The target is a CdiI immunity protein domain-containing protein from Hyphomicrobiales.

Target sequence: MSEADDLFELDQLIRAYLHQDMELEAASVPEAIGRYARLNDERTKASLAAAMDLFLHRFHNDLHAEFARRYRYDFMPDELGLDVPGFFQMVRAILADPAAYRRYETGGRAAHG

Starting binder: PDILEEIEELIEEFFAVAEKNTDTEEVIEVLREDFSEFVEEFEDEFEGGEEGRKTIRLFYAFYDFLIRIVRANE

Computed backbone of the complex, before any changes:
Amino acid sequence: MSEADDLFELDQLIRAYLHQDMELEAASVPEAIGRYARLNDERTKASLAAAMDLFLHRFHNDLHAEFARRYRYDFMPDELGLDVPGFFQMVRAILADPAAYRRYETGGRAAHG
Amino acid sequence: PDILEEIEELIEEFFAVAEKNTDTEEVIEVLREDFSEFVEEFEDEFEGGEEGRKTIRLFYAFYDFLIRIVRANE
């Protein structure tokens, strides 16, 4: 059984919504996640949450390396100043309240450092 | 890899599944399985490069589009 069967919804989020060309469809990564949350039903979002948990469990000693192995040409949490668990926590927060994605676009006081 | 041929095959699978099933959840589940097999086969045959990565992203975007059509029509 391939890893694609277990982690399909994570692949779907990263590759369909967060890829390097996403600026053509969304202004920011948090906005793209908000778009995912609005366009997908609760069963799909639950499957994404399960895939994120599986990733954290299966690769807990290798999180950054494994995320990079899969997605380095698409999107890396480093672009947001986050590690993999922090990124997944942000995804979960936006899944729970898609309208709140703007809270994550500024990083609070990012403009002032 | 020929993106148009891969997309045509996925479209043919969509119609074949839709003709056999009237249950939206069954159609989506079969499409997900077929799509996963397409992507896995493509990744196994492709050695990398920007064109291949764009093709994979197109497959995921097309799957997203198909699922939205299936749910909108049922």
């Amino acid at each position: 059984m391939s890893e694609a069967d277990d982690l399909f919804e994570l692949d779907q989020l990263i590759r369909a919504y967060l890829h390097q060309d996403m600026e053509l469809e969304a202004a920011s990564v948090p906005e793209a996640i908000g778009r995912y949350a609005r366009l997908n039903d609760e069963r799909t979002k639950a499957s994404l949450a399960a895939a994120m948990d599986l990733f954290l469990h299966r690769f807990h000693n290798d999180l950054h390396a494994e995320f990079a192995r899969r997605y380095r040409y698409d999107f890396m949490p480093d672009e947001l100043g986050l590690d993999v668990p922090g990124f997944f926590q942000m995804v979960r927060a936006i899944l729970a309240d898609p309208a709140a994605y703007r809270r994550y676009e500024t990083g609070g006081r990012a403009a002032h450092g | 890899p020929d993106i148009l041929e891969e997309i045509e095959e996925l479209i043919e699978e969509f119609f074949a599944v839709a003709e056999k099933n009237t249950d939206t959840e069954e159609v989506i589940e079969v499409l997900r399985e077929d799509f996963s097999e397409f992507v896995e086969e493509f990744e196994d045959e492709f050695e990398g490069g920007e064109e291949g990565r764009k093709t994979i992203r197109l497959f995921y975007a097309f799957y997203d589009f198909l699922i939205r059509i299936v749910r909108a029509n049922e």

All structures here, and all verdicts on whether a change helps, hurts or preserves binding, are computed rather than measured.

What does E25N, on the binder's second helix, do for a starting design with no reliable placement on the target? The ranking hardly moves, so the starting design remains the current lead. Neutral Asn25 only grazes the target's Asp41 and Arg43, probably too lightly to anchor anything.

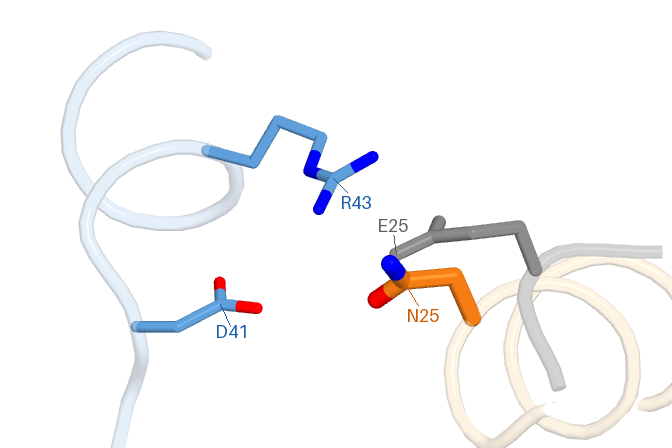
E25N, with the old side chain gray, the new one orange, and target Asp41 and Arg43 blue. Each close-up shows one of several predicted models, with close polar atoms joined by dashes; the description keeps to bonds found in a majority of the models.

What about R32F and F35L on helix 2, with Y63N on helix 3, none of which has known contacts to lose? This variant ranks worse and is dropped. Its placement is also uncertain, so contacts cannot explain why.

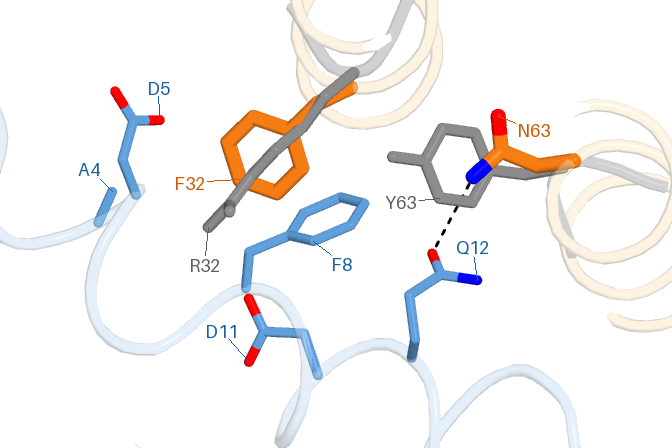
R32F and Y63N near target Asp5, Phe8 and Gln12, with the old binder laid onto the new pose.

What if the unplaced starting design takes E25N together with Y60H and A61K on helix 3? Predicted affinity is higher, and this becomes the current lead. On the target, Asn25 rests against Arg43, while His60 lies among Phe8, Asp11, Gln12 and Arg15, hydrogen-bonding to Gln12. Lys61 hydrogen-bonds to His19 and the Ala16 backbone and forms a salt bridge with the target's own Glu25. Since E25N alone did little, these polar helix 3 contacts probably matter, though their shares cannot be separated.

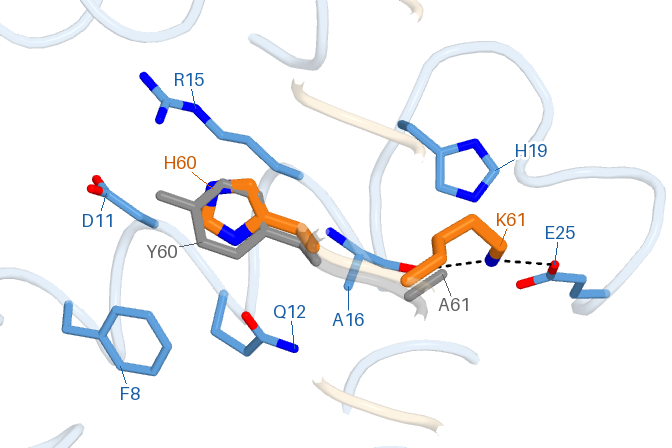
Y60H and A61K with target Phe8, Gln12, Ala16, His19 and Glu25.

The binder's Glu43 forms a salt bridge with target Arg15, and its Asp64 touches and hydrogen-bonds to target Tyr17. What follows from E43D and D64I? The design ranks far worse and loses its defined placement. A shorter acid may struggle to reach Arg15, and isoleucine's side chain cannot hydrogen-bond.

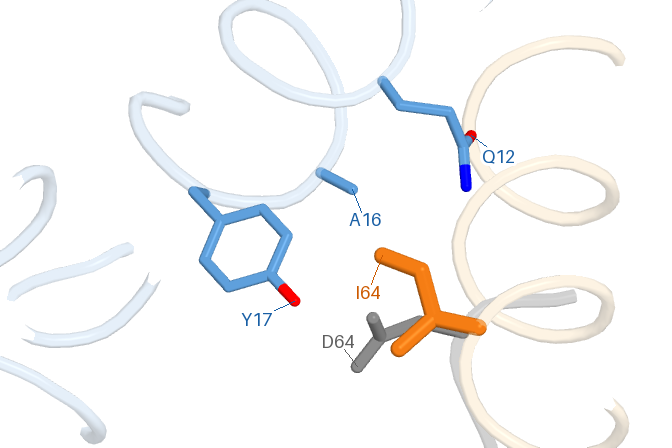
D64I beside target Gln12, Ala16 and Tyr17.

Suppose D64V replaces that same partner of Tyr17, while E37D shortens a helix 2 acid lying near the target's like-charged Asp5? By the model, binding is far less likely. No dependable pose emerges, and suspicion falls on losing Asp64, the change shared with the previous round.

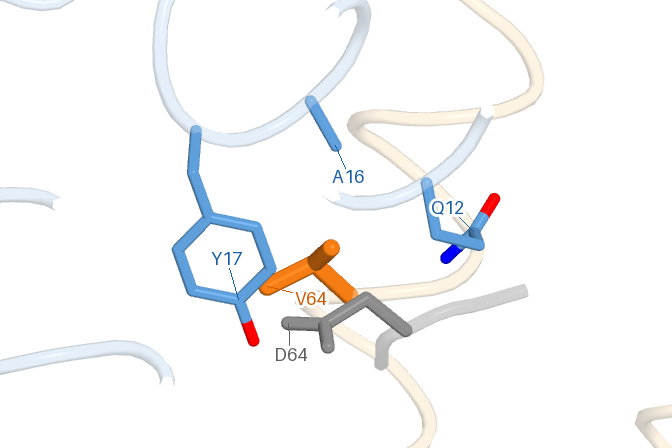
D64V beside target Gln12, Ala16 and Tyr17.

On helix 2, Glu40 leans on target Ala4. Does shortening it with E40D matter? Predicted affinity is about the same, and the current lead stays. Asp40 has no lasting target contact, suggesting that the touch on Ala4 contributes little.

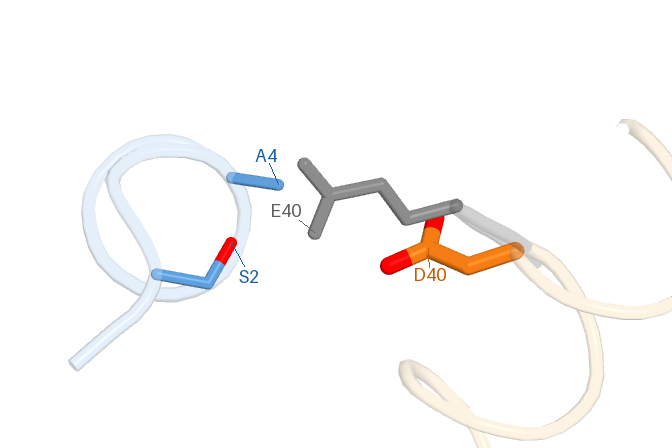
E40D near target Ser2 and Ala4.

What happens when R53A trims a helix 3 arginine that rests against target Tyr73? The modelled interaction gets stronger, and the substitution is kept. Ala53 still meets Tyr73, and binder Glu50 joins it, although the binder's Asn25, Ser36 and Arg71 lose contacts with target Arg43, Phe8 and Leu39. A small side chain may let this helix settle more comfortably against the ring.

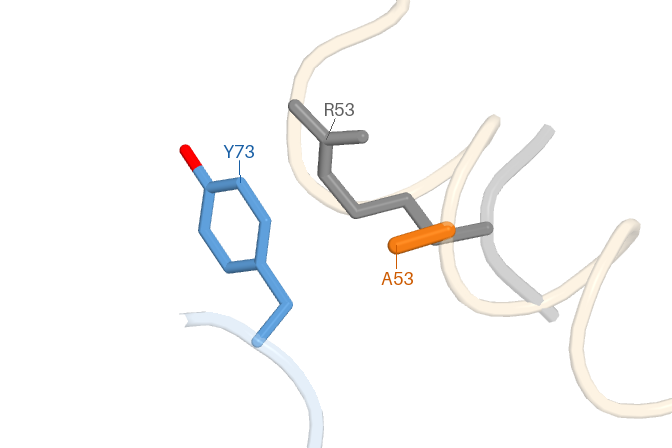
R53A beside target Tyr73.

One turn along, Arg57 touches target His19, hydrogen-bonds to the Tyr73 backbone and pairs with Asp74. How does R57Y fare? Predicted affinity is lower, so arginine stays. Tyr57 lies against target His19 and Asp21 but makes neither the salt bridge nor the backbone bond, and binder Lys61 lets go of His19. Aromatic packing apparently cannot replace a long, positively charged donor here.

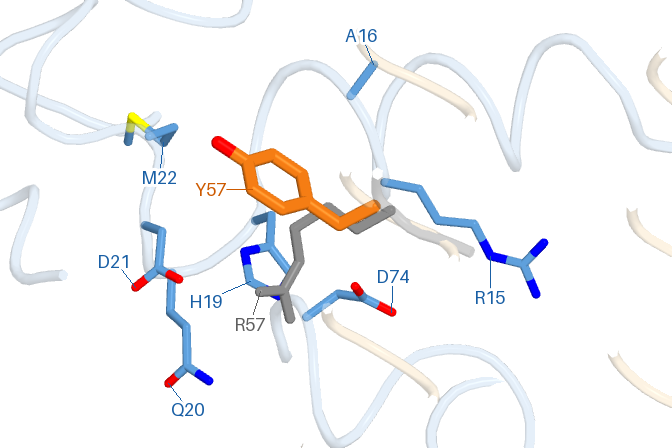
R57Y among target His19, Asp21 and Asp74.

The binder's Glu29 brushes target Arg43, its Phe35 meets Phe8, and its Ile56 meets Arg15. What if E29D, F35A and I56V shrink all three? The result ranks better and becomes the current lead. Asp29 forms a salt bridge with Arg43, while Ala35 and Val56 keep their partners. Binder Asn25 regains Arg43, and Ser36 settles against target Asp5 and Phe8. Less bulk may seat helix 2 more closely, but no single substitution can claim the gain.

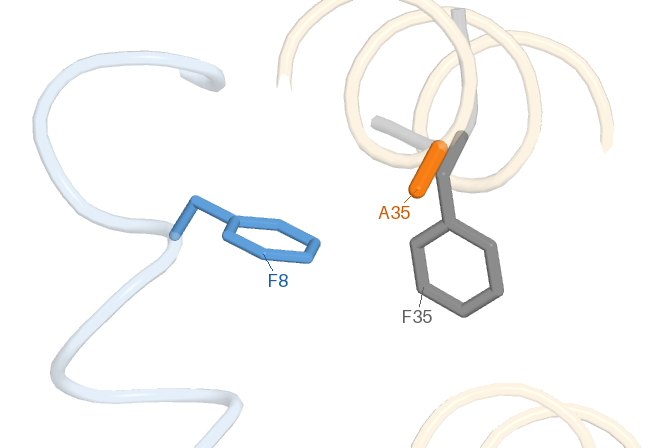
F35A beside target Phe8.

How about A18T, at a helix 1 position with no regular target partner, plus S36I, replacing the serine that hydrogen-bonds to target Asp5 and touches Phe8? The model finds binding more likely, and both carry forward. Ile36 spreads across the target's Ala4, Asp5 and Phe8, and binder Arg32 gains a salt bridge to Asp5. Thr18 stays uninvolved, so broader nonpolar packing at position 36 is the likelier explanation, though it is not tested alone.

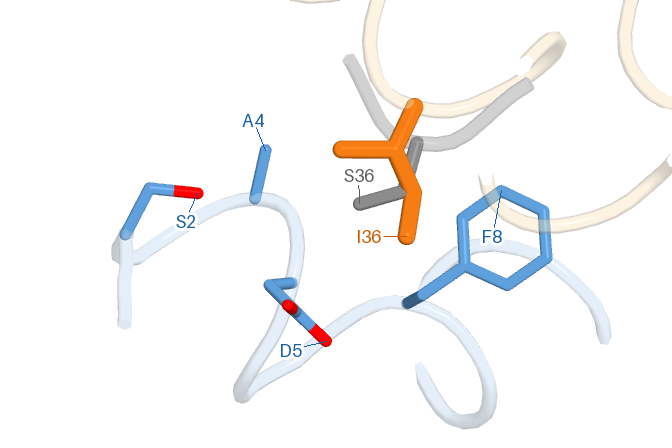
S36I with target Ser2, Ala4, Asp5 and Phe8.

What would you expect from I28V, R32L and R71L? Binder Ile28 only skims target Arg43, while Arg32 pairs with target Asp5 and Glu9 and touches Phe8. On helix 3, Arg71 pairs with target Asp41 and hydrogen-bonds to Asn40, Thr44 and the Leu39 backbone. The modelled interaction gets much weaker. None of the replacements holds a target contact, and the Asp29 salt bridge disappears too. Leucines probably cannot serve these acidic, polar patches.

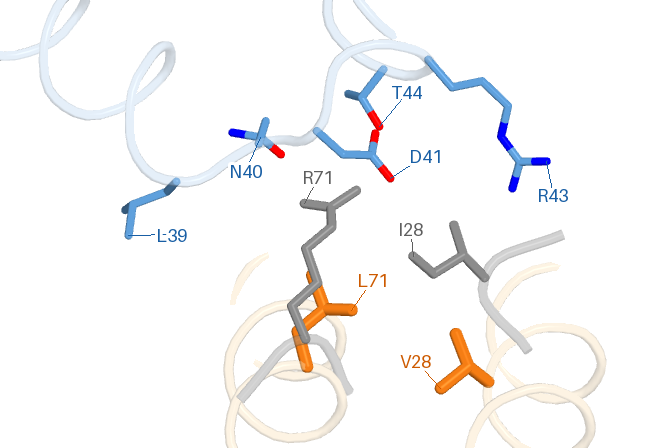
R71L and I28V near target Leu39, Asn40, Asp41, Arg43 and Thr44.

And if polar residues replace arginines, with R32E facing target Asp5 and Glu9, and R57Q facing Asp74? Predicted affinity is far lower, with no trustworthy placement. Glu32 would bring negative charge to an acidic patch, and neutral Gln57 cannot form a salt bridge, so either could contribute.

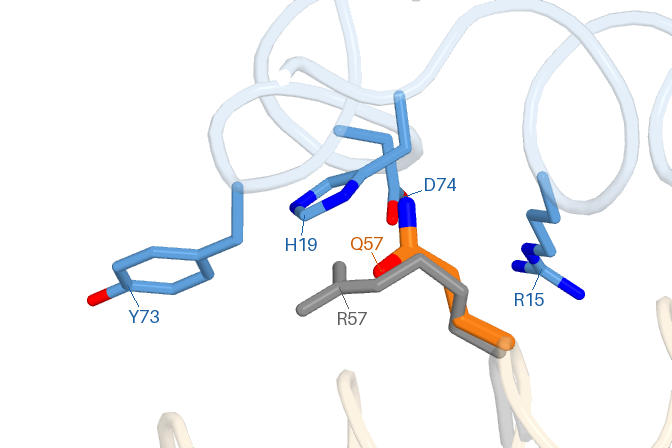
R57Q laid onto the earlier design's pose, near target His19, Tyr73 and Asp74.

What comes of E43V, K61E and D64V, which alter the binder's partners for target Arg15, Ala16 and Tyr17, respectively? This round ranks far worse. Val43 loses the salt bridge, while Glu61 and Val64 still touch their partners but no longer hydrogen-bond to them. Mere contact seems a poor substitute for polar pairing.

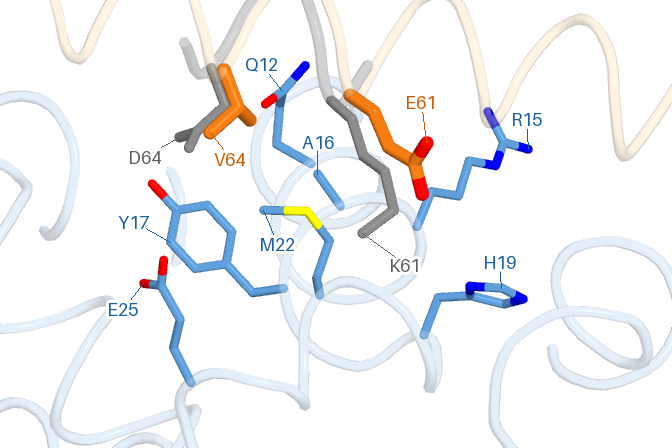
K61E and D64V near target Ala16, Tyr17 and Glu25.

On helix 2, Val39 scarcely reaches target Arg15. What if V39Q accompanies R57H, which replaces the arginine linked to target His19, Tyr73 and Asp74? Binding is less likely by the model, and the current lead stands. Gln39 hydrogen-bonds to target Asp11, and His57 to His19 and the Arg15 backbone. As with tyrosine at 57, however, the Tyr73 and Asp74 links vanish, which probably outweighs the additions.

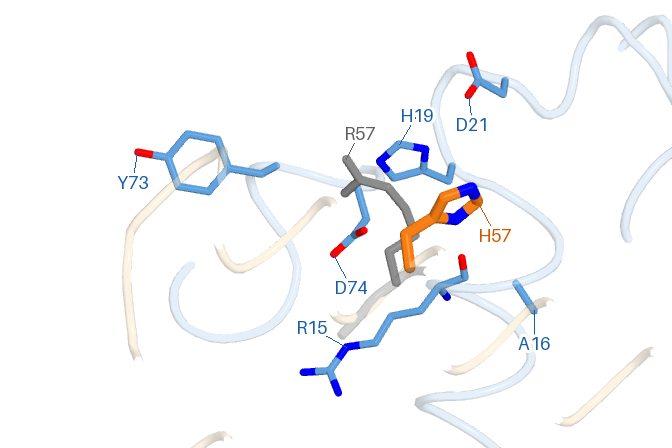
R57H among target Arg15, His19, Tyr73 and Asp74.

Binder Asn25 rests on target Arg43, Arg32 bridges Asp5 and Glu9, and Glu50 meets Tyr73. Where do N25D, R32M and E50D take us? To a much weaker modelled interaction and an unresolved pose. Methionine is long but uncharged, so lost salt bridges are a plausible cause, though the other substitutions may share the blame.

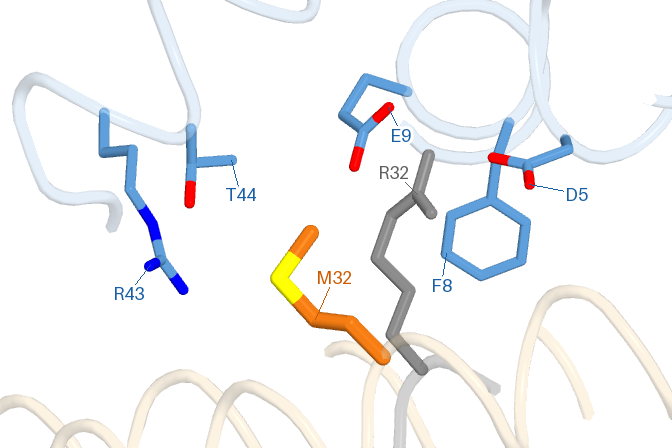
R32M laid onto the earlier design's pose, near target Asp5, Phe8 and Glu9.

How do the target's aromatic rings respond to A35Q, against Phe8, and E50V, against Tyr73? Predicted affinity falls steeply, and the variant cannot be placed reliably. Polar glutamine may fit poorly where both phenylalanine and alanine could sit, or valine may fall short of Tyr73.

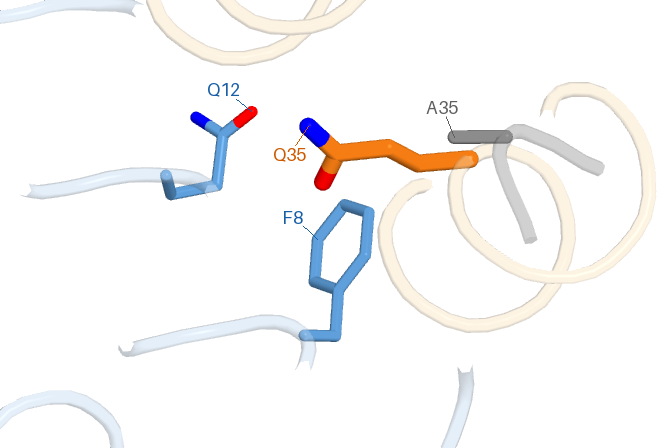
A35Q laid onto the earlier design's pose, near target Phe8 and Gln12.

What about I11T in helix 1 and N21S in a loop, where neither original residue holds on to the target? The design ranks better, and both substitutions are kept. Neither new residue makes a lasting target contact, and the only addition is binder Glu43 approaching the target's like-charged Asp11. The contacts do not explain this gain.

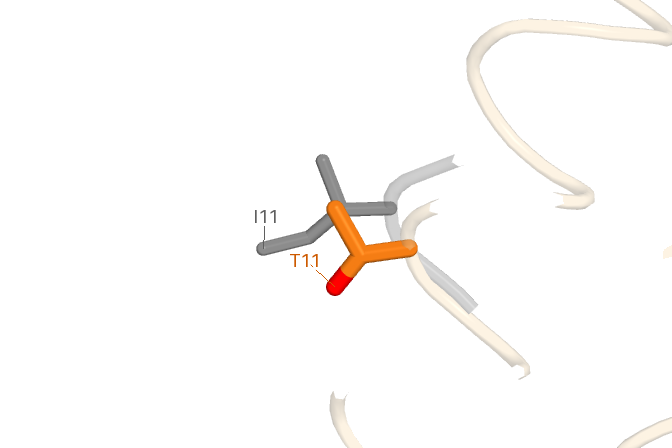
I11T, with no target residue close enough to draw.

That design is the best overall, ranking far better than the start, with a confidently predicted interface. It carries I11T, A18T, N21S, E25N, E29D, F35A, S36I, R53A, I56V, Y60H and A61K.

Final binder: PDILEEIEELTEEFFAVTEKSTDTNEVIDVLREDAIEFVEEFEDEFEGGEEGAKTVRLFHKFYDFLIRIVRANE

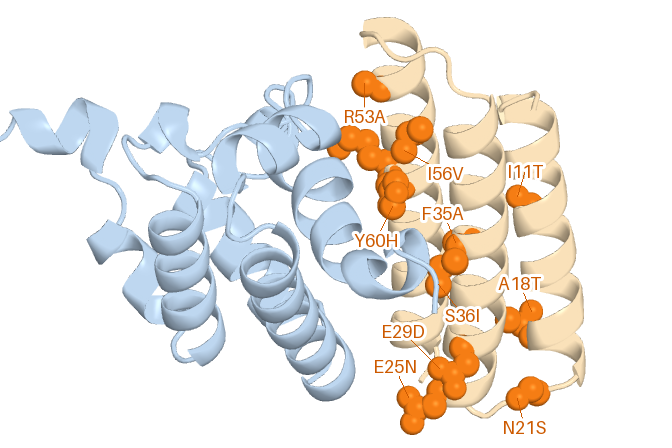
The final complex, with the target pale blue, the binder pale orange, and side chains that differ from the start as orange spheres.

So what does this target want? The predictions favor a face built from helices 2 and 3, with binder arginines meeting target acids: Arg32 at Asp5 and Glu9, Arg57 at Asp74, and Arg71 at Asp41. Of these, only Arg57 is tested alone. In return, the binder's Asp29 and Glu43 meet target Arg43 and Arg15. Between these charged pairs, the favored designs offer hydrogen bonds, from His60 to target Gln12 and Arg15, from Lys61 to the Ala16 backbone, and from Asp64 to Tyr17.

For packing, the predictions favor modest nonpolar side chains: Ala35 and Ile36 at target Phe8, Ala53 at Tyr73, and Val56 along Arg15. They disfavor variants that remove the three salt-bridging arginines, put acids at binder positions 32 or 61, or make position 64 hydrophobic, although most of that evidence comes from combined substitutions.